# Fitting a nanobody around a serine on a nematode protease

A serine on a loop of the target sits at the heart of this site, and the starting nanobody's CDR3 gathers around it with backbone hydrogen bonds. The target is a mitochondrial inner membrane protease subunit from Tylenchoidea nematodes, possibly just one domain of it. Every structure and every change in binding described here comes from computation, and none from measurement.

Target: MQKSKIFLRRAIHATGIFCTCTAFFDLIGCPMSISGISMLPTLIPGDVVWISKIFSKPATGDIFVFTAPPDPTKNHIKRIVALEGDTARTKQGGRVLVPKNHIWVVSDNAKCPTVLDSRAYGPVNCGLIVGKATCLIWPPSRWSILKDRRNDEKAQIL

Starting nanobody: QVQLQESGGGLVQPGGSLRLSCAASGRISSSYLMSWFRQAPGKEREFVATAKLSDGDKFYADSVQGRFTVSRDNAKNTVYLQMNSLKPEDTAVYYCAIQEEEDEDNGPFYWGQGTQVTVSS

Predicted complex (target, then binder):
């Protein structure tokens, strides 16, 4: 009887710790491994970034992870270059007014013809957002805060 | 699963040329991208070039633009990196990589084992 009460108390504590850790990664943030070349040179394949689930309103220059519009089983990570009410340009040179509750995202490796972003698939609904990439956490040699490139990036990308 | 085999590395004098090969085995599709990366001792891994297997669209890092050329042989599932006008700073282990989609930032990304290129007199 005394051993079963101690075992149950320890089992309750272990379950509580597990649930707290699981909730933290679901609600606060999580690591994400980078596997593509679309965000070069900012992100290299093999980098791990911290994805914050808690963030203020999306702003130009932010890096966000979102469900990929062409394939909902996959995620993309791109930089915001335009917000609702802004006019953005497609790959073909057409103009698009960014709708309410949408973002316009562009790859940092913008010269690479193989990258796929809003210039090809259009504005991204904010409901698809998974989180904000805030910092590089691995490898240790690349530890850094992901910087806002708002002014330079708009001029070069557009 | 895709397996990659690099070959063609070696020692070369400055101003010389080498041709690297990357052969892919396993199930691949025409939408795959094959890329070259390099890592010098004590430095971070650096992008070199990429080629789309379906149409041969190509992209090069600024540091190698005009000196390196990517080509492909779809019959052999092989991508080549022709390196001309080599400099000592090109000394590195060169890696081939492949991904299953054009722009999949968190999907499968397969690496080769690497081949050493040394440029010195």
């Amino acid at each position: 009887m005394q051993k079963s009460k101690i075992f149950l108390r320890r089992a309750i504590h272990a379950t509580g710790i597990f649930c707290t850790c699981t909730a933290f990664f679901d609600l606060i943030g999580c690591p994400m491994s980078i596997s593509g070349i679309s965000m070069l040179p900012t992100l290299i394949p093999g980098d791990v970034v911290w994805i914050s689930k808690i963030f203020s309103k999306p702003a130009t220059g932010d890096i966000f992870v979102f469900t990929a519009p062409p394939d909902p089983t996959k995620n993309h990570i791109k930089r915001i270059v335009a917000l609702e009410g802004d006019t953005a340009r497609t790959k073909q040179g057409g103009r698009v007014l960014v709708p309410k509750n949408h973002i316009w995202v562009v790859s940092d490796n913008a010269k690479c013809p193989t990258v796929l972003d809003s210039r090809a698939y259009g504005p991204v609904n904010c409901g698809l957002i998974v989180g904000k990439a805030t910092c590089l956490i691995w490898p240790p040699s690349r530890w850094s805060i992901l910087k806002d490139r708002r002014n330079d990036e708009k001029a070069q990308i557009l | 699963q895709v397996q990659l085999q690099e070959s063609g590395g070696g020692l070369v004098q400055p101003g010389g040329s080498l041709r690297l090969s990357c052969a892919a085995s396993g199930r691949i599709s025409s939408s795959y991208l094959m890329s070259w990366f390099r890592q010098a001792p004590g430095k971070e891994r650096e992008f070199v070039a990429t080629a789309k297997l379906s149409d041969g669209d190509k992209f090069y890092a600024d540091s190698v633009q005009g000196r390196f050329t990517v080509s492909r042989d779809n019959a052999k599932n092989t991508v080549y990196l022709q390196m001309n006008s080599l400099k000592p700073e090109d000394t590195a282990v060169y890696y081939c990589a492949i991904q299953e989609e054009e722009d999949e930032d968190n999907g499968p990304f397969y690496w080769g084992q690497g081949t050493q290129v040394t440029v010195s007199s």

Residues are numbered sequentially along each chain, without an antibody numbering scheme. The serine is target S35. The binder's CDR2 lies against target K111 to T114, while its framework covers target I37, L40 and P45. Each step edits the running best.

## 1. D103S and E104D

Both edits fall in the acidic CDR3. The backbone of binder D103 hydrogen-bonds to target H76, while binder E104 bonds to target S35 through its backbone and forms a salt bridge with target K74.

The pair is predicted to improve binding and becomes the running best. The new D104 takes over a niche previously held by binder D105, hydrogen-bonding to target S38 and the I77 backbone and pairing with K78. S103 only grazes the target, and binder E102 picks up the H76 bond. The loop has in effect slipped by one residue, probably into a better fit, though either edit could be responsible.

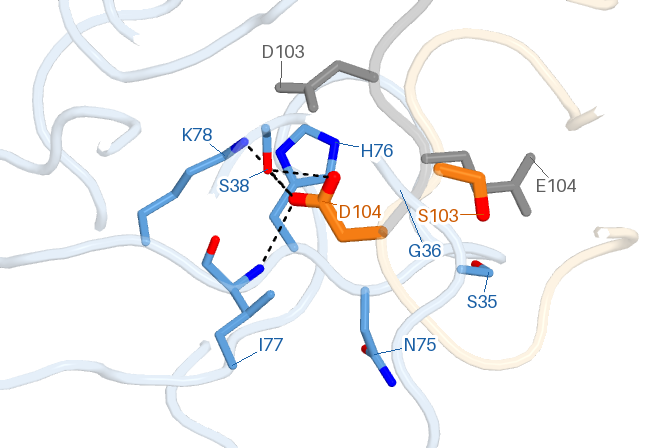
D103S and E104D near target S35, S38, I77 and K78, with old side chains gray, new ones orange and target residues blue. Throughout, dashed lines are the polar contacts of just the one model drawn; only those that persist from model to model count as bonds in the text.

## 2. F59V

Binder F59, in CDR2, lies across target K111, C112 and P113. Here it becomes a small, branched valine.

Computed binding goes down, so F59 stays. Valine reaches only C112, and binder K52 loses touch with target T114. It seems too short to cover the patch that the ring spans.

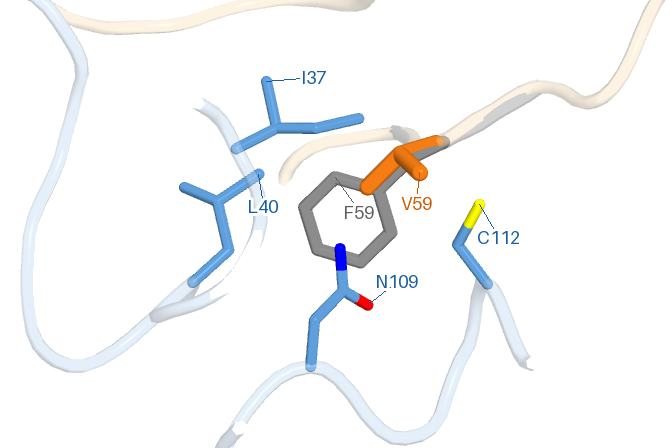
F59V with target N109 and C112, the old binder overlaid on the new pose.

## 3. E100D and F109G

In CDR3, binder E100 forms a salt bridge with target K74, and binder F109 rests against target S35 and P45.

This variant comes out behind in the prediction and is dropped. D100 keeps the salt bridge, whereas G109 makes no lasting contact. Losing the ring is a plausible cost, but the shorter acid may contribute too.

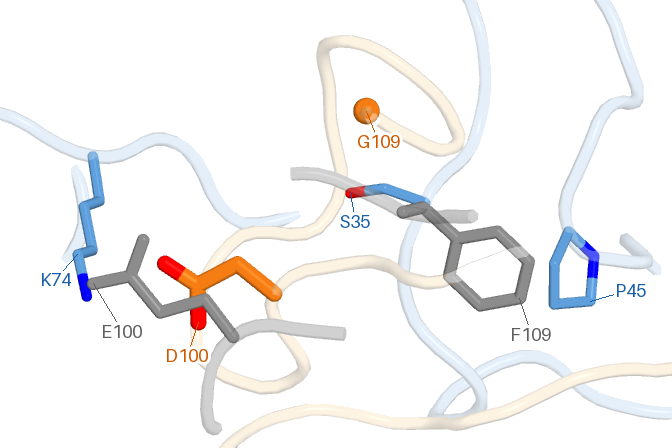
E100D and F109G beside target K74, S35 and P45.

## 4. D104N and G107F

These edits neutralize binder D104, the partner of target K78, and add a ring at binder G107, whose backbone bonds to target S35.

Computed binding falls sharply, and the edits are discarded. No reliable pose emerges, so there are no new contacts to read. A lost charge and a crowded loop are both possible causes.

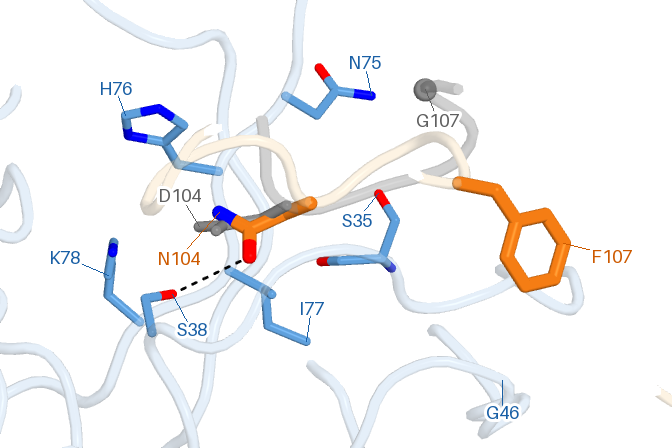
D104N and G107F around target S35, S38 and K78.

## 5. D104Y

Binder D104 now changes alone, to tyrosine. The aspartate packs against target H76 and I77 and makes polar contacts with S38, the I77 backbone and K78.

The edit is predicted to impair binding, so D104 remains. Tyrosine keeps backbone bonds to target S35 but leaves the niche to lie against K74. The whole pose shifts, costing contacts with target I37, P113 and H76 elsewhere in the binder. The niche probably suits a small acid better than a bulky ring.

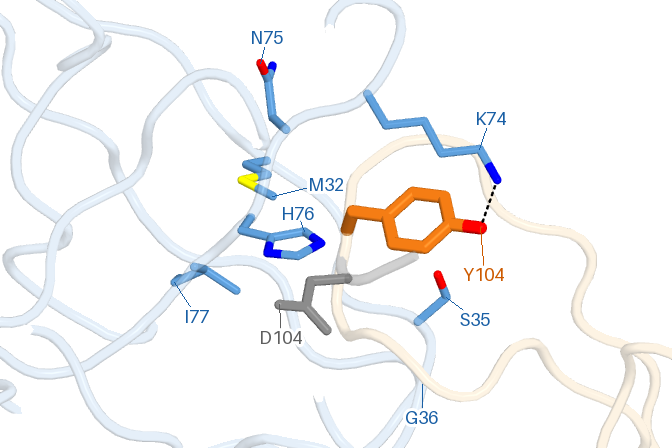
D104Y among target S35, K74, H76 and I77.

## 6. S103E and D104E

Binder S103 only brushes target S35, G36 and K74, while binder D104 fills the niche by target S38 and K78. Both become glutamate.

The prediction puts this pair behind, and the running best holds. E103 bonds to target H76, E104 leans on K74, and binder D105 returns to S38, much as in the starting design. This reversal suggests that the slipped arrangement from step 1 is the more favorable one.

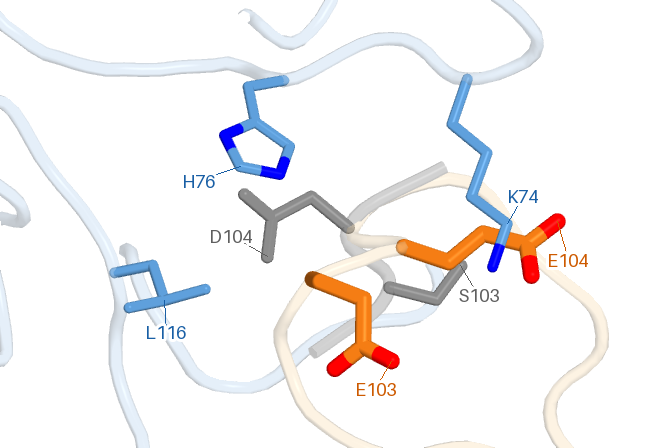
S103E and D104E with target K74, H76 and L116, the old binder overlaid on the new pose.

## 7. S103P and N106S

Proline replaces the lightly engaged binder S103. Serine replaces binder N106, which pairs backbone to backbone with target S33 on a strand.

Computed binding drops, and neither edit is kept. The pose is too uncertain to interpret. Proline restricts the backbone and might distort the loop, but its effect cannot be separated from the serine's.

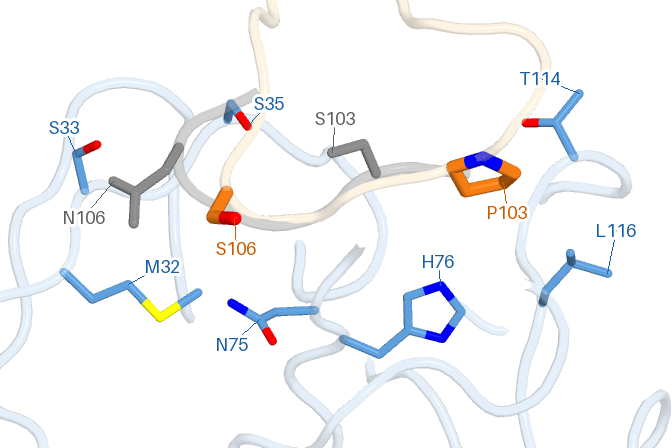
S103P and N106S near target M32, S33, S35 and H76.

## 8. E100D

One edit from step 3 returns by itself, shortening binder E100, the salt-bridge partner of target K74.

It comes out behind in the prediction, with no dependable pose, and E100 stays. So the loss in step 3 cannot be pinned on F109G alone. Since D100 still reached K74 there, the contacts do not explain the preference for glutamate.

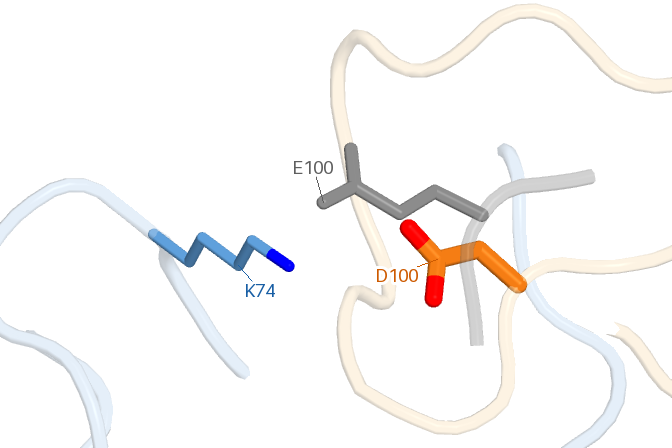
E100D next to target K74.

## 9. F59N and F109Y

Two binder rings change: F59, on target K111 to P113, and F109, on target S35 and P45.

The pair is predicted to impair binding severely and is set aside. The complex cannot be placed with confidence. Both edits add polarity to packing surfaces, and a small amide at 59 would echo valine's poor coverage, but neither is tested alone.

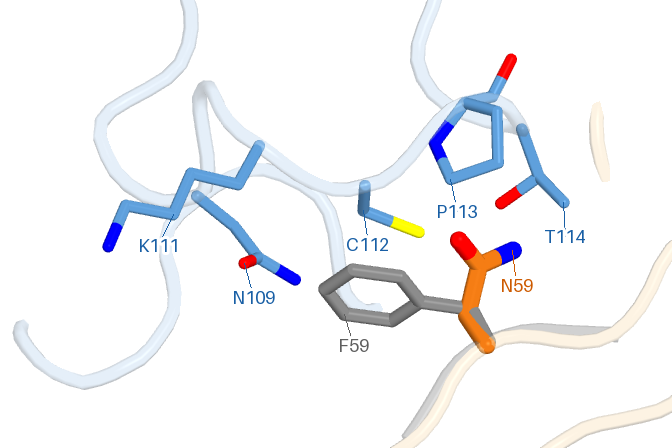
F59N beside target K111, C112 and P113.

## 10. G107N

Binder G107 touches target S35 through a backbone hydrogen bond. This edit gives it an asparagine side chain.

Computed binding goes down steeply, no trustworthy pose remains, and glycine is retained. As in step 4, a side chain here appears unwelcome. The loop may need glycine's small size or its unusual backbone freedom.

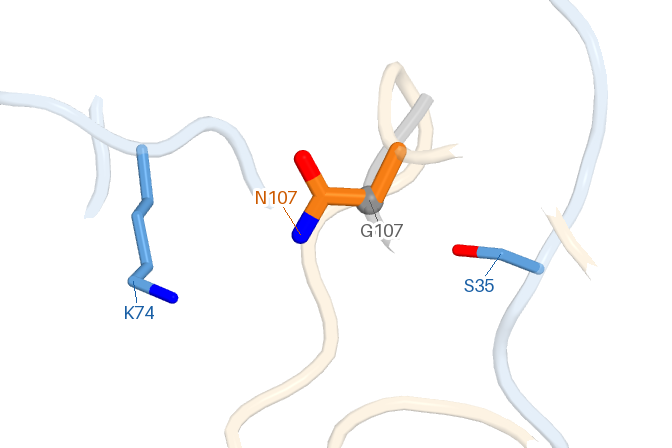
G107N near target S35 and K74.

## 11. D105T

Displaced from the niche in step 1, binder D105 packs against target M32 and N75 and hydrogen-bonds to N75 and S35. It becomes threonine.

This edit is predicted to improve binding greatly and joins the running best. T105 keeps both hydrogen bonds and packs against target M32 and I77. Binder N106 also settles onto M32, and binder S103 gains a backbone bond to target S35. Threonine likely fits because it offers these greasy neighbors a methyl group in place of a charge, while remaining able to hydrogen-bond.

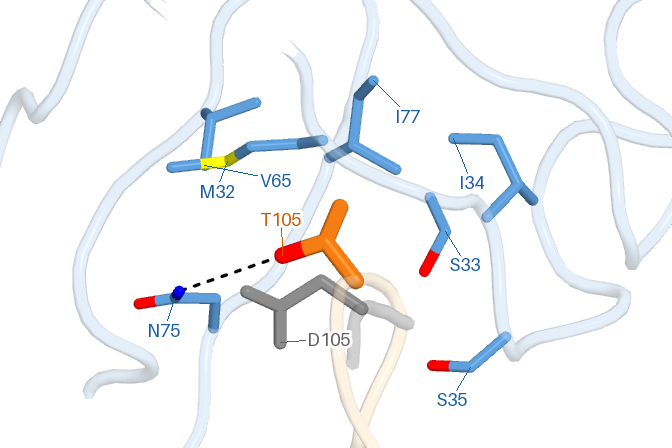
D105T among target M32, S35, N75 and I77.

## 12. S103T and T105K

Binder S103 now bonds to target S35 and touches K74, and binder T105 nestles against target M32 and I77.

The variant lands far behind in the prediction, without a credible pose, and is not carried forward. A long, charged lysine probably suits that nonpolar spot poorly, although the added branch at 103 could also matter.

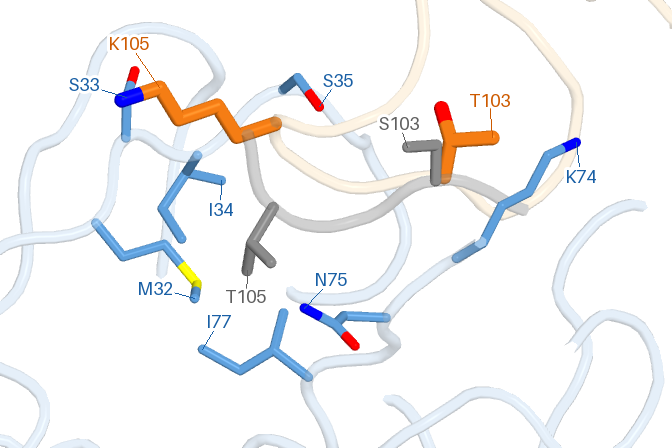
S103T and T105K near target M32, S35, K74 and I77.

## 13. E102H and G107A

Binder E102 hydrogen-bonds to target H76 and packs against L116. Binder G107, bonded to target S35, gains just a methyl group.

Computed binding declines, leaving the running best unchanged. H102 keeps the backbone bond to H76 and the L116 contact, but trades its side-chain bond to H76 for one to the target T114 backbone. A107 still bonds to S35, while binder T105 slips off target M32. Either the trade or a subtle strain in the loop could account for the loss.

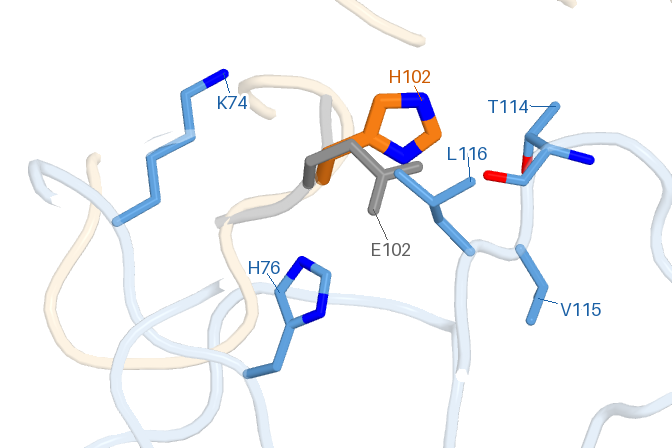
E102H with target H76, T114 and L116.

## 14. S35R and D104N

The binder has its own S35, in CDR1, which just skims target I37. It becomes arginine, while binder D104 gives up the charge it presents to target K78.

The pair is predicted to impair binding heavily and is dropped. With no reliable pose, the cause stays open: arginine may crowd I37, adding to the cost of the missing salt bridge.

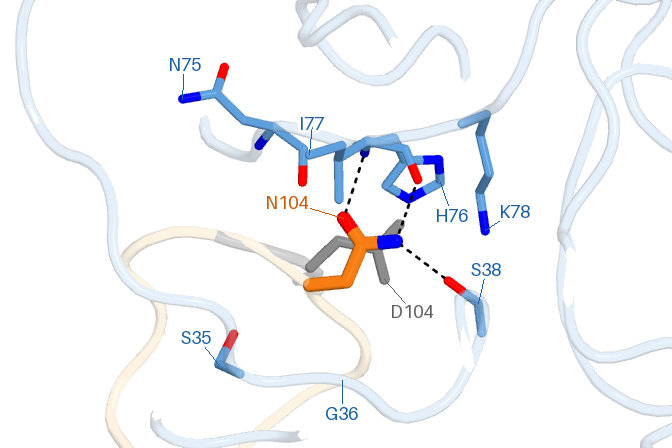
D104N beside target S35, S38, I77 and K78.

## 15. D57T and E102Q

Binder D57, in CDR2, has no stable contact at this point. Binder E102 sits against target H76 and L116. Both lose their negative charge.

This design comes out ahead in the prediction and becomes the running best. T57 packs against target P113. Q102 preserves the H76 bonds and L116 contact and adds a bond to the target T114 backbone, plausibly because an amide can donate hydrogen bonds. The gain comes despite binder K52 leaving T114 and binder E100 losing its salt bridge to target K74. The two edits cannot be credited separately.

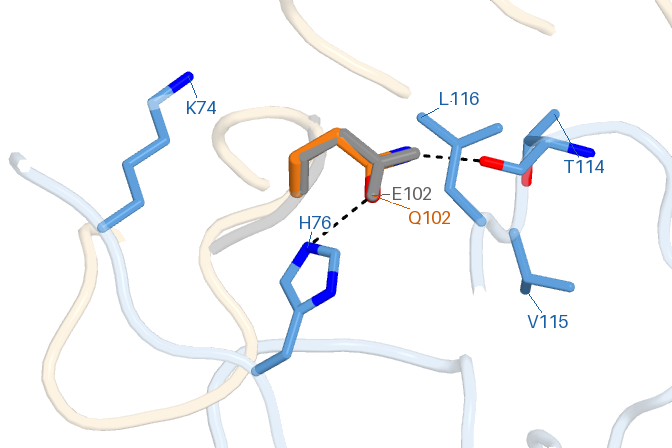
E102Q with target H76, T114 and L116.

## 16. S35I

Binder S35, at the edge of contact with target I37, becomes isoleucine.

Computed binding is essentially unchanged, so serine stays. The new side chain does pack against I37, but an added hydrophobic contact does not always bring a predicted gain.

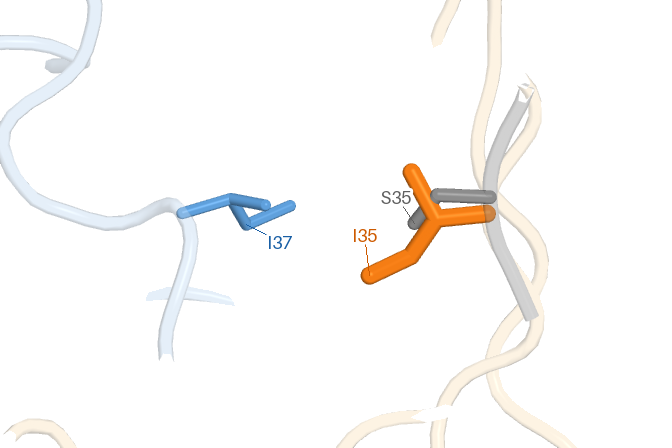
Binder edit S35I next to target I37.

## 17. F59M and N106S

Binder F59 covers target K111 to P113. Binder N106 packs against target M32 and bonds to S33 through both backbone and side chain.

Computed binding goes down, and both edits are discarded. Methionine reaches C112 and P113 but misses K111. Serine keeps only the backbone pairing with S33, and binder T105 loses M32 as well. Thinner contact at either position could explain the result.

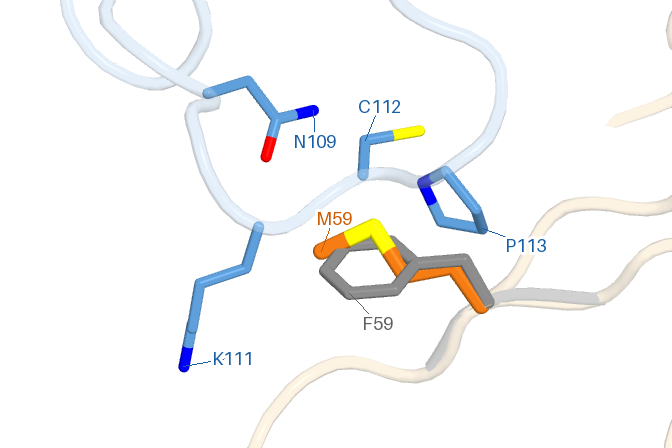
F59M against target K111, C112 and P113.

## 18. Q102L and D104N

Binder Q102 links target H76, T114 and L116, and binder D104 holds the niche at target S38 and K78.

The pair is predicted to impair binding and is not kept. L102 retains only the backbone bond to H76. N104 stays in the niche, with a hydrogen bond to K78 replacing the salt bridge. Both changes plausibly cost something. Because asparagine can fit here, the steeper losses in steps 4 and 14 may owe much to the accompanying edits.

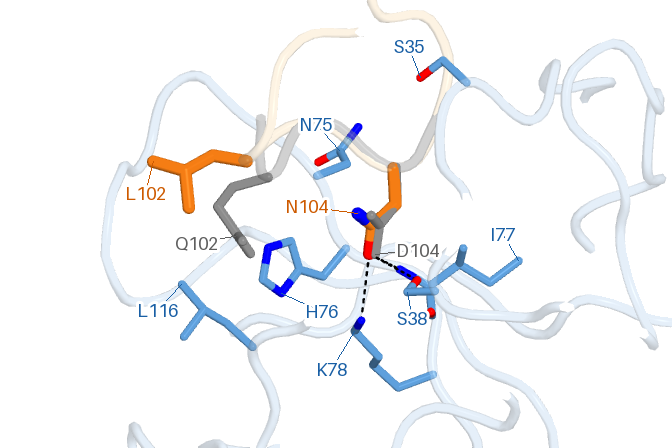
Q102L and D104N among target S38, H76, K78 and L116.

## What this target wants

The best design overall carries D57T, E102Q, D103S, E104D and D105T. It comes out far ahead of the start in the prediction, with a confidently modelled interface.

Final nanobody: QVQLQESGGGLVQPGGSLRLSCAASGRISSSYLMSWFRQAPGKEREFVATAKLSDGTKFYADSVQGRFTVSRDNAKNTVYLQMNSLKPEDTAVYYCAIQEEQSDTNGPFYWGQGTQVTVSS

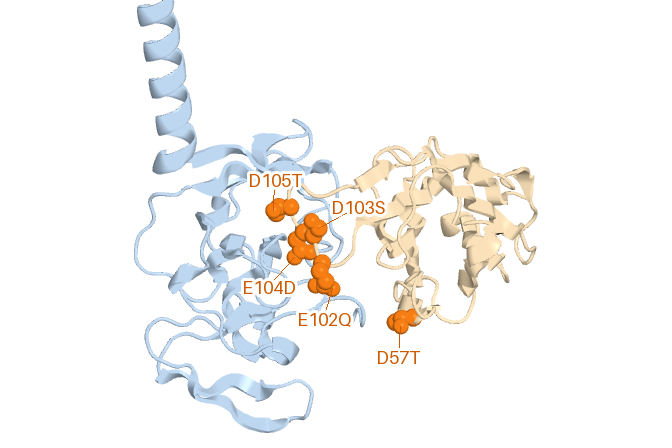
The final complex, with the target pale blue, the binder pale orange and side chains that differ from the start as orange spheres.

The predictions favor a CDR3 whose backbone wraps target S35, anchored by aspartate at binder 104 facing target S38 and K78. At binder 105 they favor threonine against target M32 and I77, the clearest gain from a single edit. They also favor glycine at 107 and glutamate at 100. Edits made only in pairs point to serine at 103, glutamine at 102 for target H76 and T114, and asparagine at 106 for target S33.

Around that loop, the predictions favor phenylalanine at binder 59 over target K111 to P113, perhaps helped by threonine at 57. Binder F109 and the unedited framework residues F37, F47 and W111 cover the hydrophobic patch of target I37, L40 and P45, while binder E44 pairs with target R142.

The changes to avoid, by these predictions, are a larger or neutral residue at binder 104, a charge at 105, a side chain at 107 and the loss of the ring at 59.